Scientist: The target is a DUF5994 family protein from Streptomyces syringium. Its site is a strand flanked by helices and loops.

Target sequence: MTGTTREPTIAPQQVPLPARLILAGPDTGLRRTDGAWWPRSHDLAGELPALLMALNARWGRITRITVDSGMWPVGPRRMTVAGRVVHLSRCGTAAGRHMICLLSYGVGRCDLLVVPPESPSDEARHLMDEARDLPSSPELLR

Starting minibinder: MPRIRIKVSERKEGGVRYATLEFSVLKRGREVIFAYYRRSDDSSEEISEELIRKILREFLEFVRDL

Here is the predicted structure of the unmutated complex.
């Protein structure tokens, strides 16, 4: 028996922290945001799996994602999320709002307001409630 | 009387366990969702009743104030 392993890589605490979403109803008018997302952290790679799983029922497989460079300034242009490669682009913050645009070729585009993880709970609920009235951000369409 | 939906999925693929748990409800024409995802190399724990209760409690509090 050999104990020559380096200090083992201990997986981060796996206490579950669910993704928090509000999605507009399927009969909501066009050119509006599709909803809002309140992530738990600024770790995009850690946050995307739950988000993509939640969107799968209405948008299917997401293949391209555009994130706000103000909130997610650093990171790869590709990542593997739940066994699938997704391509990431970054776009500047528009009108002081943080948006995420998710594309599925089978359904189309999902635009979500991103609530900063550190927001107080009552402020986050207000922002998520108001997201239905926000127009889609054309700047994320590049 | 709100209708809360619960979806639970577990699968094992290539020695890795994938688990999802989703709570959703339609409120004022909007779908409110809490979604849990876990990927584990060596988890002996499936999605437990205690995990479900914990997330459900947080979900109900979130929906109530929304």
């Amino acid at each position: 028996m050999t104990g020559t392993t380096r200090e083992p890589t201990i997986a981060p605490q796996q206490v579950p922290l669910p993704a928090r979403l509000i999605l507009a109803g399927p009969d909501t008018g066009l050119r509006r945001t599709d909803g809002a997302w309140w992530p738990r952290s600024h770790d995009l790679a850690g946050e995307l799996p739950a988000l993509l799983m939640a969107l799968n029922a209405r948008w299917g497989r997401i293949t391209r994602i555009t994130v706000d460079s103000g909130m997610w300034p650093v990171g790869p242009r590709r990542m593997t999320v739940a066994g699938r490669v997704v391509h990431l682009s970054r776009c500047g913050t528009a009108a002081g709002r943080h948006m995420i645009c998710l594309l599925s070729y089978g359904v189309g585009r999902c635009d979500l307001l991103v609530v900063p993880p550190e927001s107080p709970s009552d402020e986050a609920r207000h922002l998520m409630d108001e997201a239905r009235d926000l127009p889609s951000s054309p700047e994320l369409l590049r | 009387m709100p209708r809360i939906r619960i979806k639970v999925s577990e699968r094992k693929e290539g020695g890795v366990r994938y688990a999802t748990l989703e709570f959703s409800v339609l409120k004022r024409g909007r779908e409110v969702i809490f979604a849990y995802y876990r990927r584990s190399d060596d988890s002996s724990e499936e999605i437990s009743e205690e995990l479900i209760r914990k997330i459900l409690r947080e979900f109900l509090e979130f929906v109530r104030d929304l």

How do they fit together?

Colleague: All structures and binding effects here are predicted, not measured. The binder's third strand pairs with the target's, with E31, I33 and A35 making backbone hydrogen bonds to target L23, L21 and A19. From the binder's helix, F62 rests against target W38, R125 and M128.

Scientist: What do E31→Y, F34→Y and I55→V do?

Colleague: They are predicted to be neutral, so the start remains the baseline. Y31 keeps the backbone bond and adds packing against target G25 and P26. Y34 still covers target P18 and R20, and the smaller V55 still reaches P18.

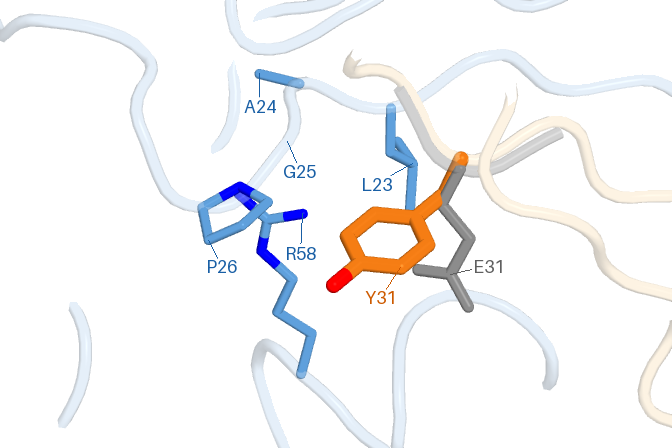
E31→Y near target L23, G25 and P26, with the old side chain gray, the new orange and the target blue. Dashes in these pictures mark polar contacts in a single prediction; some don't hold up in repeat predictions, and the text doesn't count them.

Scientist: And R30→K, Y37→E and L51→H?

Colleague: Predicted binding weakens sharply, with no reliable bound arrangement. R30 had formed a salt bridge with target D129, while Y37 lay against target P49, A50, M53 and A82. A charged glutamate may suit that nonpolar patch poorly.

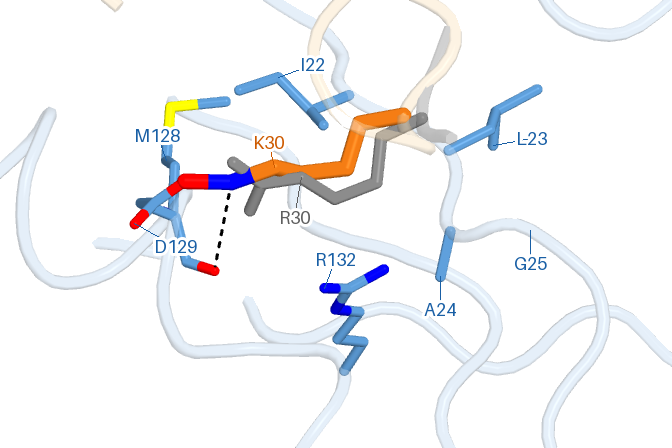
R30→K beside target I22, D129 and R132.

Scientist: What about E22→I, V32→I and D41→K?

Colleague: This mutant is predicted to strengthen binding and becomes the baseline. I32 offers target I22 a larger hydrophobic side chain, which may help. Binder position 22, on the second strand, sheds its charge but only grazes target M53 and A54, and loop position 41 makes no lasting contact. No single mutation can take the credit.

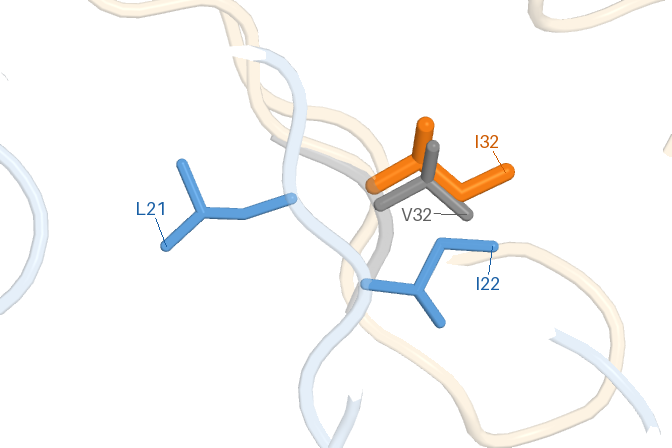
V32→I beside target L21 and I22.

Scientist: From there, E31→D, F62→I and L66→T?

Colleague: They are predicted to be strongly deleterious. D31 preserves both the backbone bond and the baseline's salt bridge to target R58. However, I62 loses the ring's packing against target W38 and M128, and terminal T66 only skims target I22 and R125. Lost hydrophobic packing is the likelier cause.

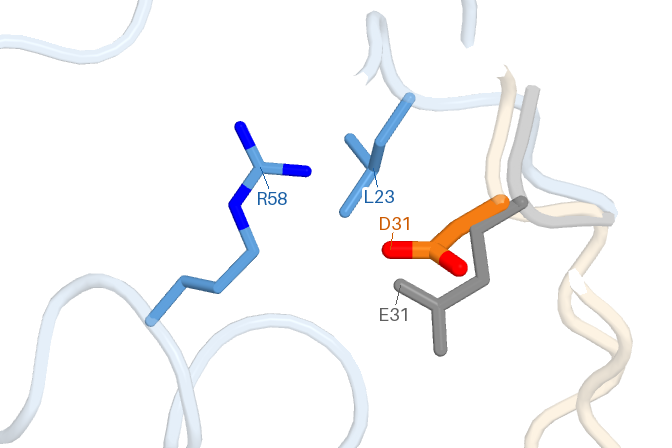
E31→D beside target L23 and R58.

Scientist: How do I22→Q, F34→V and L51→E fare?

Colleague: Binding is predicted to weaken greatly, and the binder's placement becomes uncertain. Valine probably cannot span target P18 and R20 as F34 did. The other mutations put polar groups at lightly contacting positions.

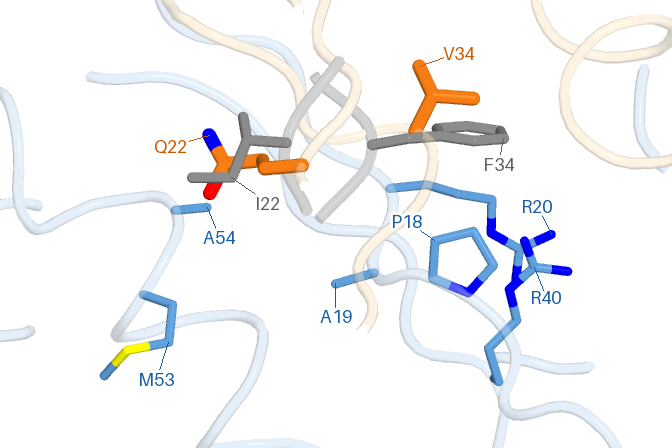
F34→V and I22→Q overlaid on the baseline pose, near target P18, R20, M53 and A54.

Scientist: What of I32→V, A35→W and D65→Q?

Colleague: The predicted effect is severely deleterious, leaving no dependable complex. A35 sits in the paired strand against target A54, where tryptophan may not fit. Glutamine also removes the charge that paired D65 with target R125.

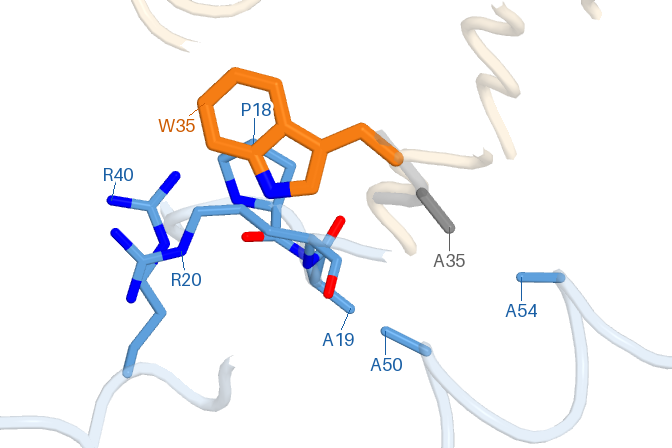
A35→W overlaid on the baseline pose, near target A19, A50 and A54.

Scientist: And I33→L, A35→F and K41→Y?

Colleague: These too are predicted to weaken binding greatly, with no trustworthy placement. A ring at 35 could crowd the strand pairing, and leucine may disturb the fit I33 had against target L23.

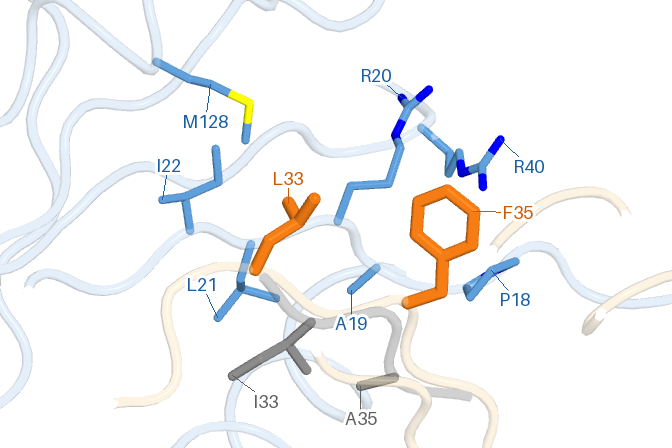
I33→L and A35→F overlaid on the baseline pose, near target A19, R20 and L21.

Scientist: What happens with R11→M, E31→Y and K41→Q?

Colleague: A large loss of binding is predicted, and the docking is unresolved. Methionine cannot replace R11's hydrogen bond to the backbone of target A82, nor tyrosine E31's salt bridge to target R58. E31→Y appeared in the neutral mutant, so its companions or the changed baseline may matter.

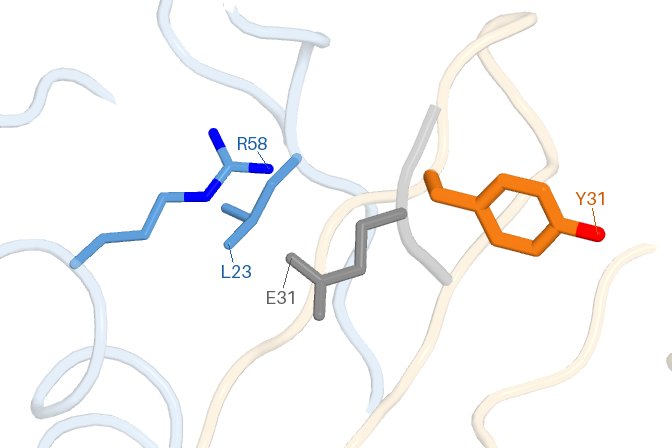
E31→Y overlaid on the baseline pose, near target L23 and R58.

Scientist: How about F34→I, R38→H and E58→G?

Colleague: They are predicted to be highly deleterious, yielding no convincing complex. The ring over target P18 and R20 goes, as does E58's salt bridge to target R40. Glycine may also loosen the binder's helix.

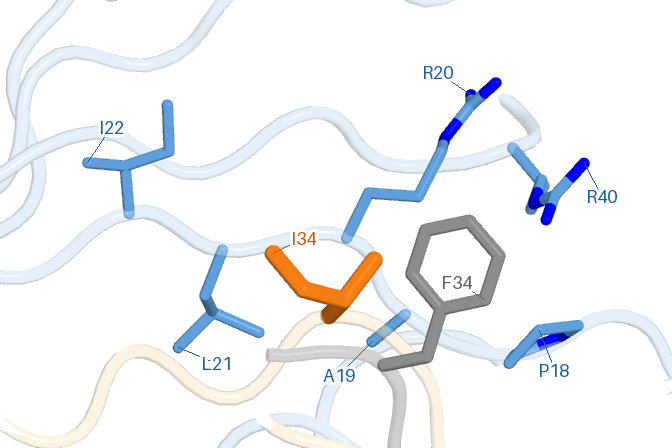
F34→I overlaid on the baseline pose, near target P18, R20 and R40.

Scientist: And E31→L, I32→V and F62→Y?

Colleague: Predicted binding falls steeply, without a settled arrangement. Leucine cannot pair with target R58, valine offers target I22 less surface, and tyrosine's hydroxyl may be awkward beside target W38 and M128.

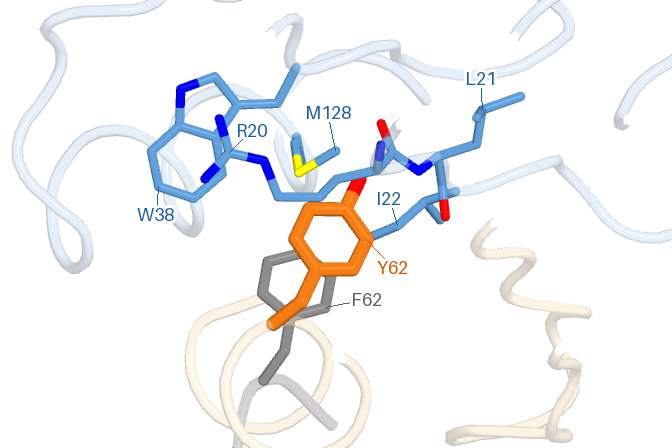
F62→Y overlaid on the baseline pose, near target R20, W38 and M128.

Scientist: What do R30→K, F34→A and Y37→W give?

Colleague: Much weaker predicted binding, and no reliable pose. Alanine strips away F34's packing surface, lysine may meet target D129 less well than arginine, and tryptophan could crowd target P49, A50 and M53.

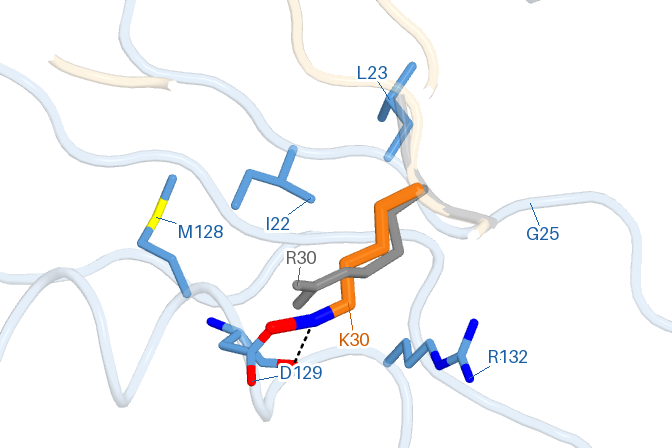
R30→K near target I22, D129 and R132.

Scientist: What about E31→L, F34→W and L66→W?

Colleague: The mutant is predicted to be strongly deleterious. W34 still covers target P18 and R20, and W66 extends to target M128 and D129. Meanwhile F62 loses M128, and position 31 loses its bridge to target R58. W66 may displace F62, but the contacts don't readily explain so large a drop.

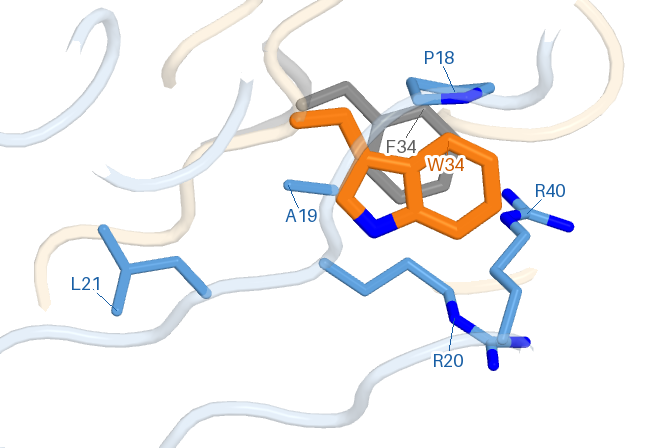
F34→W beside target P18 and R20.

Scientist: And I33→M, K41→F and D65→Y?

Colleague: They are predicted to weaken binding severely, leaving the placement unclear. Flexible methionine may support the strand beside target L23 less well than branched isoleucine, and tyrosine cannot form D65's salt bridge to target R125.

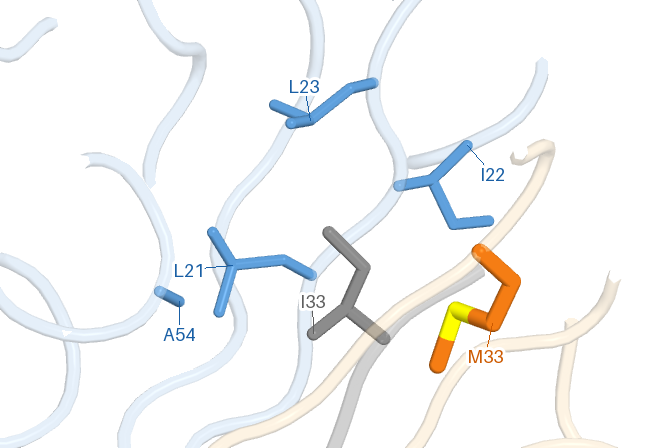
I33→M overlaid on the baseline pose, near target L21 and L23.

Scientist: How do I22→E, E31→L and K54→E compare?

Colleague: Binding is predicted to weaken, though less drastically. L31 trades the salt bridge with target R58 for packing against target L23, possibly a poor exchange. E22 returns a charge near target M53 and A54, and position 54 of the binder loses its light touch on target V15.

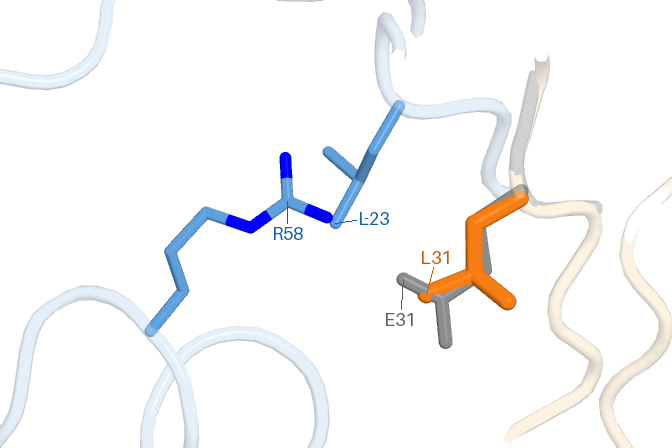
E31→L beside target L23 and R58.

Scientist: What of F34→L, Y37→L and D65→G?

Colleague: That combination is predicted to be very deleterious, with no credible docking. Leucines replace the rings that lay against target P18 and M53, probably reducing packing, while glycine removes the charge facing target R125.

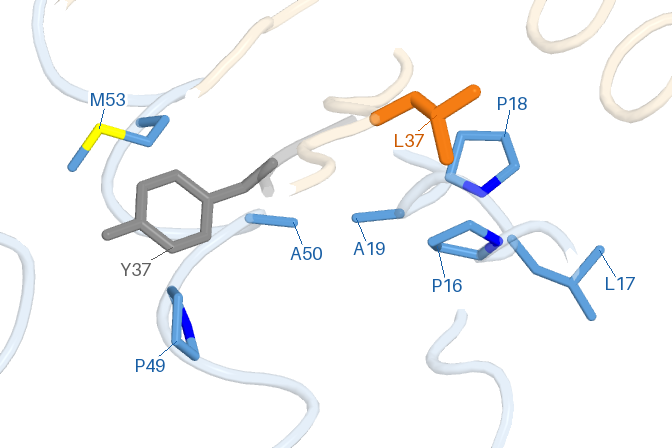
Y37→L overlaid on the baseline pose, near target P49, A50 and M53.

Scientist: And T20→N, Y37→Q and I55→Y?

Colleague: These are predicted to be beneficial, and the mutant becomes the baseline. N20 and Q37 both stay against target M53, although Q37 gives up target P49 and A50. Y55 presents a ring to target P18, a pairing that often suits proline. Binder I22, Y36 and F62 gain packing on target M53, P18 and R20 respectively, so the benefit may come from better overall seating.

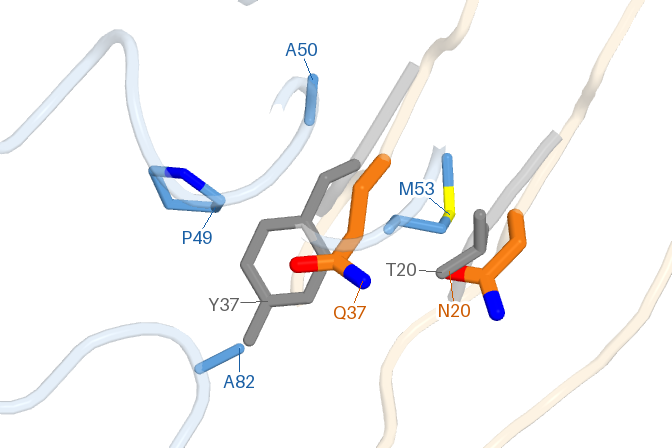
Y37→Q and T20→N near target P49, A50, M53 and A82.

Scientist: What do R28→M, E31→G and D65→A do?

Colleague: They are predicted to weaken binding greatly, and no dependable complex emerges. R28 and E31 had formed salt bridges to target D129 and R58, and D65 leaned on target R125. Glycine may additionally destabilize the pairing strand.

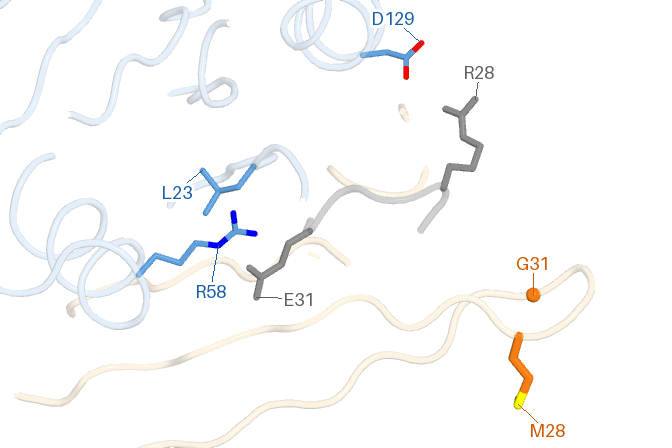
R28→M and E31→G overlaid on the baseline pose, near target L23, R58 and D129.

Scientist: Which design comes out best?

Colleague: The one carrying T20→N, E22→I, V32→I, Y37→Q, D41→K and I55→Y. It is predicted to bind better than the start, with a confidently modelled interface.

Its sequence: MPRIRIKVSERKEGGVRYANLIFSVLKRGREIIFAYQRRSKDSSEEISEELIRKYLREFLEFVRDL

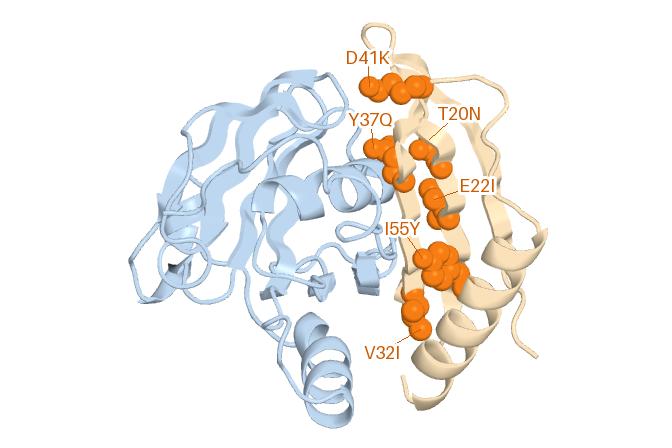
The final complex, with the target pale blue, the binder pale orange and side chains that differ from the start as orange spheres.

Scientist: So what does this target want from a binder?

Colleague: The predictions favor strand pairing through binder positions 31, 33 and 35, supported by isoleucines at 32 and 33 and a small residue at 35. They favor phenylalanine or tyrosine at 34 over target P18 and R20, and phenylalanine at 62 against target W38 and M128. Tyrosine at 55 and amides at 20 and 37 fare well together. Around that core, binder R28 and R30 complement target D129, while E31 and D65 face target R58 and R125.

They disfavor bulky rings at 35, nonaromatic residues or tryptophan at 34, replacing F62, and stripping away those surrounding charges. Because the mutations come in groups, each single-position preference remains an inference.